# Mutating a nanobody against CEMIP

The target is a domain of human CEMIP (UniProt Q8WUJ3): NDFAYIEVDGKKYPSSEDGIQVVVIDGNQGRVVSHTSFRNSILQGIPWQLFNYVATIPDNSIVLMASKGRYVSRGPWTRVLEKLGADRGLKLKEQMAFVGFKGSFRPIWVTLDTEDHKAKIFQVVPIPVVKKKKL

The starting nanobody, numbered sequentially rather than by an antibody scheme, is: QVQLVESGGGLVQPGGSLRLSCAASGFTFSDHDMIWVRQAPGKGPEWIAYIWDSGVTKRDDSTKGRFTISRDNAKNTLYLQMTSLKPEDTALYYCNRGWSQKSYHEVRGPGTQVTVSS

Structure prediction before any mutation:
């Protein structure tokens, strides 16, 4: 019930704390270069750690995000989803899963799934192959 | 140097209105989202509203539509219009610099006190 993970090419990246988890994949080589989580205390306030983290992600990166447990689904942090390609004005439900992109364009595979019970995305990106991510 | 300075706070009766201002200097104001935050005695900081660099606004439901955030990029100023004030709105109100495309470095002002006395 409270388990969440992101999976990329068979490797799982679990989360231990309620909040959101993020995995960054280099879009040129398809390698995971970062796995980080942001607990609710960070998401509740002004999430400078999250903002700076996302700002420093190199262009041409695939960015995966998934909720864990009861996460903070509102607030300034949600701006990050739009900056990574999510539609403006979309409201987050009890669970979310997201495949986004850091760059000057929005690939067609950018996807947000948000549901009250489970959110899940399975995605293949031609180069590289990217799997996410189950909640 | 990067600076944010709030003004417009004070003592007001319940049901009253105040307009808070936040003057920004030392950075390109129009490149940043901006955020109003309050902190009541004995509580942690609580965001109340934010406004994107584009002018799109979001607000927390706890104010039930009573507070409106706005900005004037020509004057490098952020505003918070507060109406129907209640004693529970008593807090230190300060502005924070938010997201930008380059990087985020936390900048906040010293705050302006709003006291709503019954």
């Amino acid at each position: 019930n409270d388990f969440a993970y992101i999976e990329v090419d068979g490797k799982k990246y679990p989360s231990s704390e309620d909040g959101i988890q993020v995995v960054v994949i280099d879009g040129n080589q398809g390698r995971v270069v970062s796995h980080t989580s942001f607990r609710n205390s960070i998401l509740q306030g002004i999430p400078w750690q999250l903002f700076n983290y996302v700002a420093t992600i190199p262009d041409n990166s695939i960015v995966l995000m998934a909720s864990k447990g009861r996460y903070v689904s509102r607030g300034p942090w949600t701006r990050v989803l739009e900056k990574l390609g999510a539609d403006r004005g979309l409201k987050l439900k009890e669970q979310m899963a997201f495949v986004g992109f850091k760059g000057s364009f929005r690939p067609i595979w950018v996807t947000l799934d948000t549901e009250d019970h489970k959110a899940k995305i399975f995605q293949v990106v031609p180069i590289p192959v990217v799997k996410k991510k189950k909640l | 140097q990067v600076q944010l300075v709030e003004s417009g706070g004070g003592l007001v009766q319940p049901g009253g209105s105040l307009r808070l201002s936040c003057a920004a200097s030392g950075f390109t104001f129009s490149d940043h989202d901006m955020i109003w935050v309050r902190q009541a005695p004995g509580k942690g900081p609580e965001w109340i509203a934010y406004i994107w660099d584009s002018g799109v606004t979001k607000r927390d439901d706890s104010t039930k539509g009573r507070f409106t955030i706005s900005r004037d990029n020509a004057k490098n100023t952020l505003y918070l219009q507060m109406t129907s004030l209640k004693p529970e709105d008593t807090a230190l109100y300060y502005c924070n610099r938010g997201w930008s495309q380059k990087s985020y470095h936390e900048v906040r002002g010293p705050g302006t006190q709003v006291t709503v006395s019954s």

Every structure and binding outcome here is a computed prediction, with no laboratory measurement behind it.

## The CDR3 and CDR2 loops

What happens when Y104W enlarges an aromatic ring in the binder's CDR3? The variant ranks lower than the starting design. Neither can be placed on the target with confidence, so contacts cannot explain the difference. The starting design remains the running best.

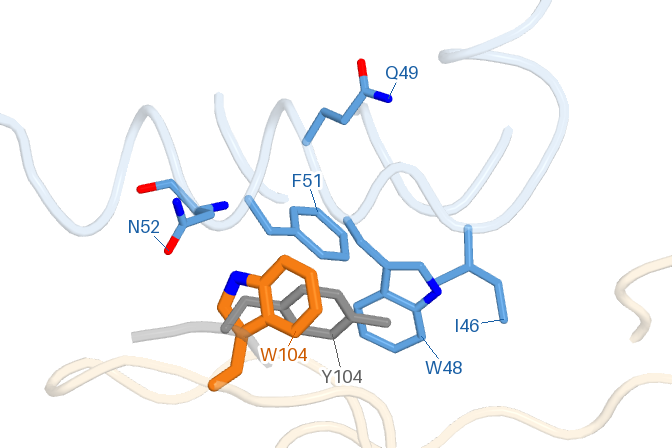
Y104W is shown with target W48, F51 and N52, with the old side chain in gray, the new one in orange and the target's residues in blue. Throughout, dashed lines are the polar contacts of just the one model drawn; a bond that most other predictions lack is treated as absent in the text.

How does the binder respond to D53Y/N96K, which removes an acid from CDR2 and adds a positive charge to CDR3? It is predicted to bind more weakly. Again there is no reliable arrangement to inspect, and either mutation could be responsible. Both are dropped.

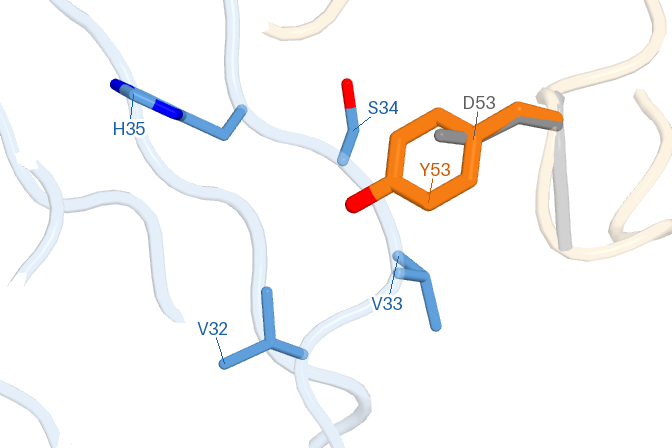
D53Y is shown with target V32, V33, S34 and H35, with the old binder laid onto the new pose.

What about N96V alone, which puts a branched, nonpolar side chain at the base of CDR3? This too ranks lower than the start and is set aside. Valine appears to suit the position less well than asparagine, but the placement is too uncertain to say why.

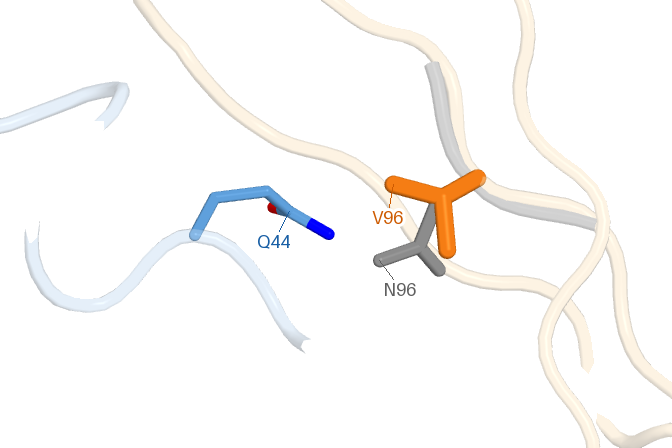
N96V is shown with target Q44, with the old binder overlaid on the new pose.

What comes of shortening two CDR3 side chains with N96A/E106D? The pair is predicted to bind more tightly and becomes the running best. The nanobody now takes up a defined position, in which its A96 and D106 both rest against target W48.

A tryptophan ring is broad and rigid, and shorter side chains may leave it room to settle against the binder. Aspartate also keeps glutamate's charge while holding it closer to the backbone. Because the mutations arrive together, neither can take the credit alone.

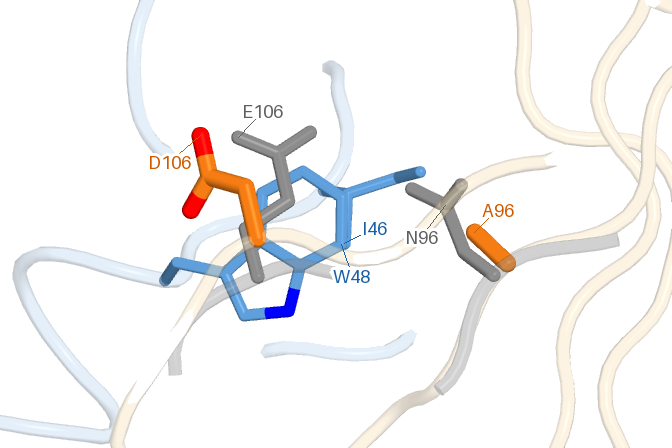
N96A/E106D is shown with target I46 and W48.

## Around target I46, F51 and P76

Does I35M, a longer and more flexible hydrophobic side chain in CDR1, make a difference? The ranking hardly moves, so the running best keeps I35. Isoleucine lies against target P76, while methionine touches both P76 and target I46.

Nearby contacts shift as well. Binder Y50 leaves target G75, giving up a hydrogen bond to its backbone, and meets target F51 and R79. Binder K58 gains a salt bridge to target E82, while binder D33 stops packing against R79. These gains and losses may simply cancel.

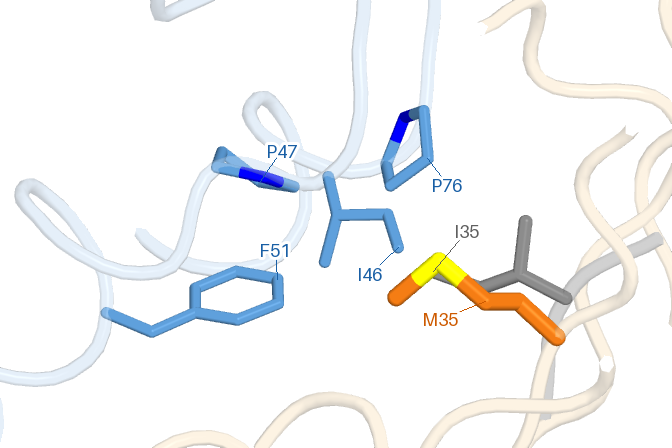
I35M is shown with target I46, P47, F51 and P76.

How does G98S/D106E fare, adding a small side chain to CDR3 and restoring the longer acid? It ranks far lower and is discarded. In the running best, binder G98 only grazes target F51, and binder D106 sits against target W48. With serine and glutamate, the nanobody no longer has a dependable placement.

Serine might crowd the loop or restrict a backbone shape that glycine allows, and glutamate might be too long beside W48. This round cannot separate those possibilities.

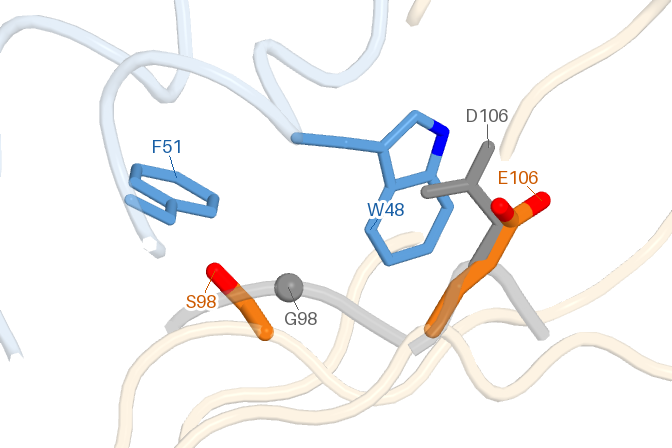
G98S/D106E is shown with target W48 and F51.

## The target's charged face, from R79 to R88

What does W52Y do, exchanging one aromatic ring for another in CDR2? The variant ranks higher and takes over as the running best. Tryptophan lies against target R79, E82 and R88, and tyrosine keeps those contacts while adding a hydrogen bond to E82.

Tyrosine plausibly suits this patch because its ring can cover the long stems of charged side chains while its hydroxyl offers a polar partner. Other shifts may contribute: binder K58 pairs with E82, binder Y50 moves from target G75 to R79, and binder D33 loses its packing against R79.

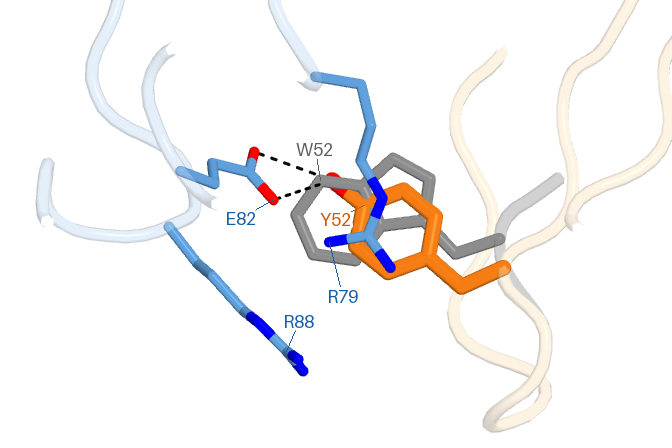
W52Y is shown with target R79, E82 and R88.

What if Y52N/A96I makes the CDR2 side chain smaller and the CDR3 one larger? The result is predicted to bind much more weakly, so Y52 and A96 stay. Before the change, binder Y52 spans target R79, E82 and R88, and binder A96 is tucked against target I46. Afterward, no convincing complex emerges.

Asparagine cannot supply a ring's flat surface, and isoleucine may overfill the space that alanine occupies. Crowding would agree with the earlier N96V result, though either mutation could drive this loss.

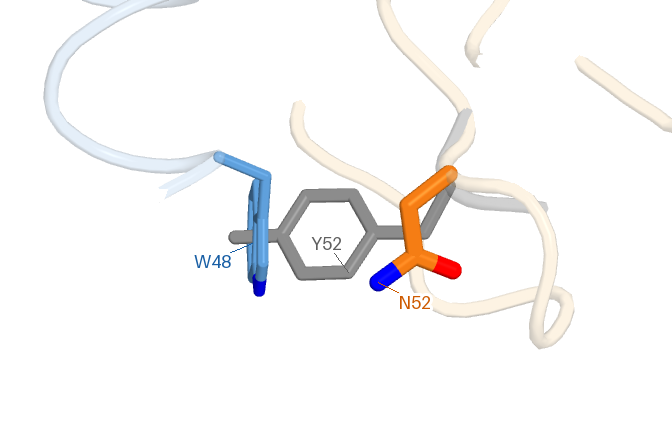
Y52N is shown with target W48, with the old binder superimposed on the new pose.

Where does K58N/Q101D/Y104L land, with mutations in both CDR2 and CDR3? It comes out about level with the running best and is not carried forward. Binder Q101 only brushes target A55 and K83, whereas D101 forms a salt bridge with K83. In exchange, binder N58 loses the lysine's bridge to target E82 and finds no steady partner. Binder L104 makes only glancing contact with target N52, where Y104 has a backbone hydrogen bond.

Elsewhere, binder P45, W47 and R59 pick up contacts with target G45, Q44 and R74, respectively, while binder I35 parts from target I46. The changes seem to balance, and new contacts alone do not guarantee a higher rank.

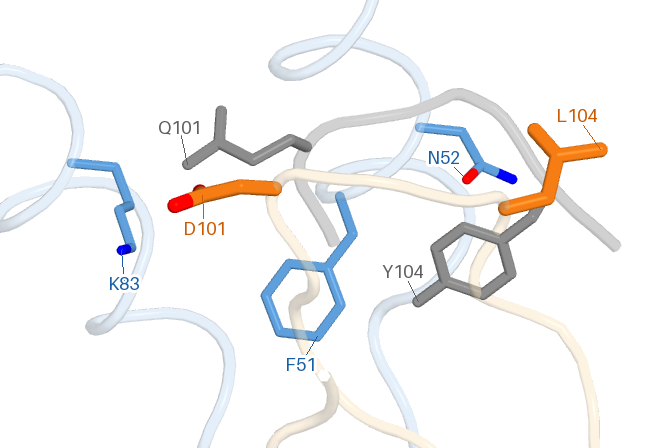
Q101D and Y104L are shown with target F51, N52 and K83.

What is the effect of D33S, which replaces an acid in CDR1 with a small neutral side chain? The design ranks far lower, and D33 is retained. In the running best, that aspartate forms a salt bridge with target R79. Serine has no charge to offer the arginine, and the whole placement becomes uncertain, suggesting that this pair helps anchor the nanobody.

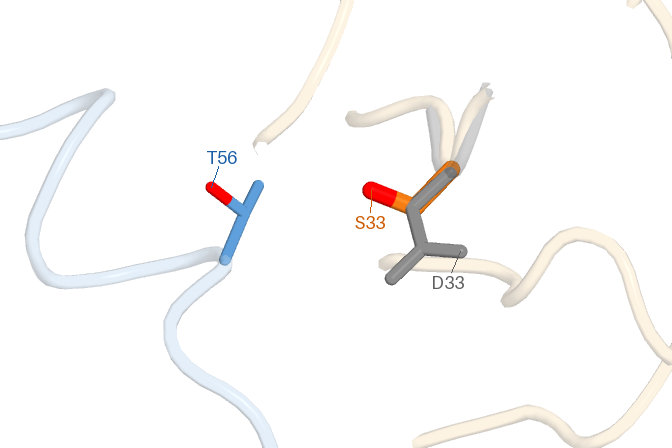
D33S is shown with target T56, with the old binder laid over the new pose.

And D33E, which keeps the charge but extends it by one carbon? It is also predicted to bind far more weakly, leaving the running best unchanged. Glutamate could in principle pair with target R79, yet the complex again loses its definition. Taken with the serine result, this suggests that binder position 33 needs both a negative charge and aspartate's short reach.

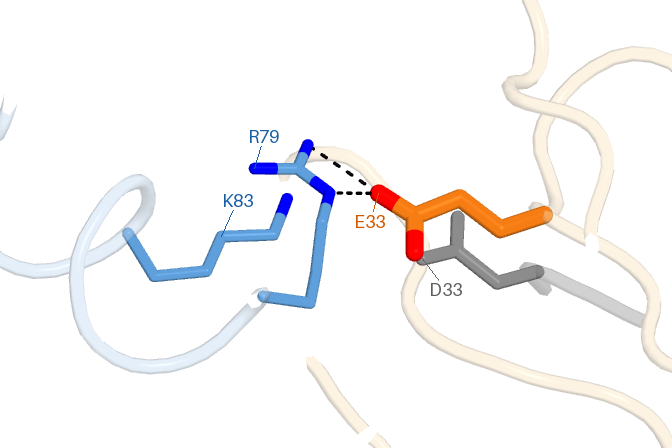
D33E is shown with target R79 and K83.

What follows when V56D/K58M/Q101E adds two acids and removes a lysine? This combination ranks far higher and becomes the running best. Binder V56 scarcely reaches target R88, but D56 forms a salt bridge with it. Binder E101 likewise turns a faint contact with target K83 into a salt bridge. Binder M58 gives up the lysine's pairing with target E82 and settles against the nonpolar ring of target P76.

The gain comes despite losing contact between binder I35 and target I46, along with a salt bridge from binder D53 to target R79. A more negative binder probably complements this largely positive face, although no single mutation is isolated. Since D101 also reaches K83 in an earlier round with no net gain, that bridge should not be assumed to explain the result.

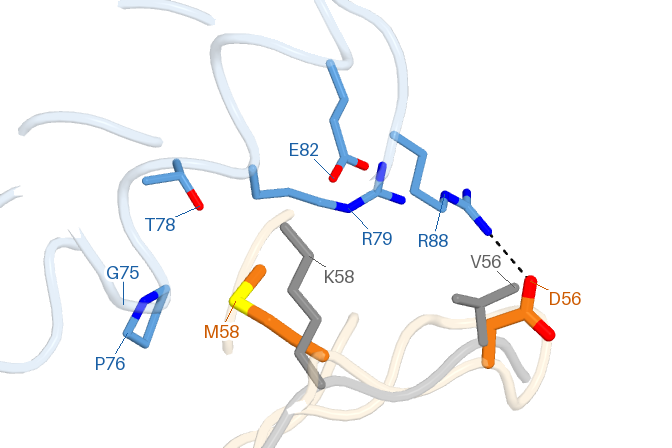
V56D and K58M are shown with target P76, R79, E82 and R88.

## Aromatic side chains near target N52 and P76

Does it matter if S103Y/Y104Q moves a tyrosine one step along CDR3? Predicted binding is essentially unchanged, and the running best stands. Binder Y103 leans on target N52, where serine only skims N52 and T56. Binder Q104 preserves both the packing against target W48 and the backbone hydrogen bond to N52.

Added contacts elsewhere, including a salt bridge from binder D61 to target R74, bring no clear benefit. Position 104 seems able to do without a ring, at least with a tyrosine next door.

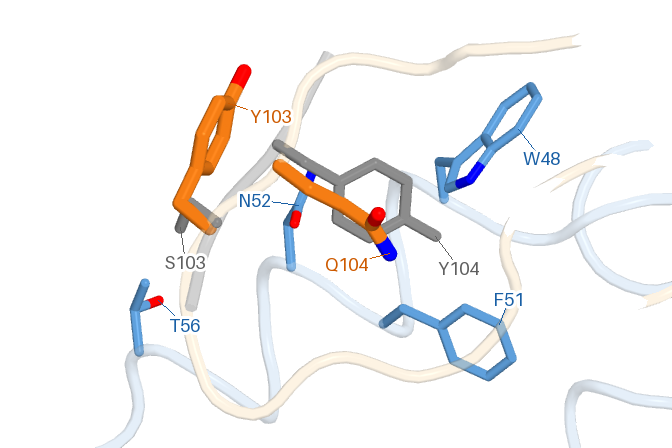
S103Y/Y104Q is shown with target W48, F51, N52 and T56.

What happens when Y50F removes a hydroxyl from CDR2? The variant is predicted to bind much more weakly, so Y50 stays. Both rings lie against target P76 and R79, which leaves the drop unexplained by local contacts.

Farther away, binder M58 loses target P76, binder E101 loses its bridge to target K83, and binder Y104 comes off target W48. Binder I35, W47 and D53 gain contacts with target I46, R74 and R79, respectively, apparently without making up the difference. The hydroxyl may help set how the whole nanobody sits.

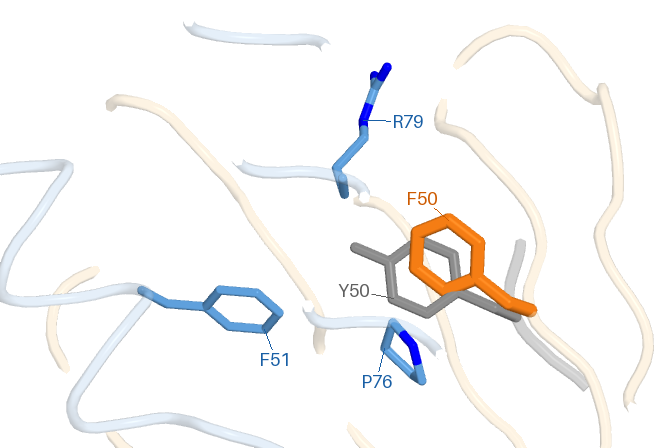
Y50F is shown with target F51, P76 and R79.

## The whole interface

The best design overall carries W52Y/V56D/K58M/N96A/Q101E/E106D and ranks far higher than the start, with moderate confidence in its predicted interface.

Its sequence is: QVQLVESGGGLVQPGGSLRLSCAASGFTFSDHDMIWVRQAPGKGPEWIAYIYDSGDTMRDDSTKGRFTISRDNAKNTLYLQMTSLKPEDTALYYCARGWSEKSYHDVRGPGTQVTVSS

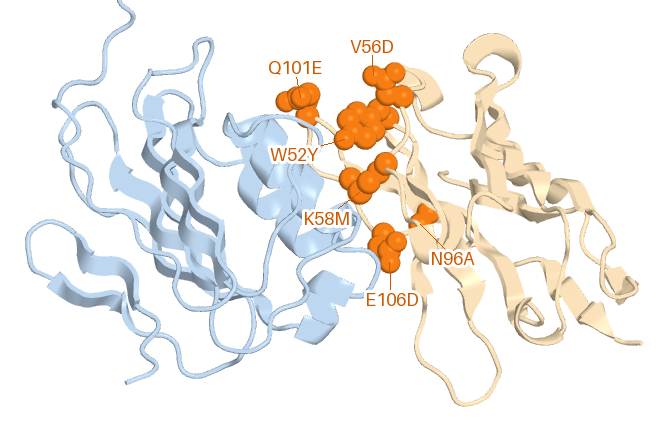
The final complex is shown with the target in pale blue, the binder in pale orange and the side chains that differ from the start as orange spheres.

The predictions favor a binder that meets this target's positive charges with acids. Binder D33, D56, D60 and E101 pair with target R79, R88, R74 and K83, respectively. The most direct evidence is at position 33, where neither serine nor glutamate can stand in for aspartate.

They also favor nonpolar and aromatic packing. Binder I35, W47, Y50 and M58 gather around target P76, and binder V37 and A96 meet target I46. Binder W99, never varied here, lies against target F51, V54, A55, R79, V80 and K83. Tyrosine is preferred to phenylalanine at binder position 50 and to tryptophan at 52, where it hydrogen bonds to target E82.

Near target I46 and W48, the preferred combination is compact: alanine at binder position 96 and aspartate at 106, which both packs against W48 and hydrogen bonds to it. Binder positions 35, 103 and 104 tolerate some variation. The predictions argue against altering D33 or removing the Y50 hydroxyl. More tentatively, because the evidence comes from paired mutations or uncertain placements, they also discourage losing the ring at 52, bulky side chains at 96, serine at 98, tryptophan at 104 and the longer acid at 106.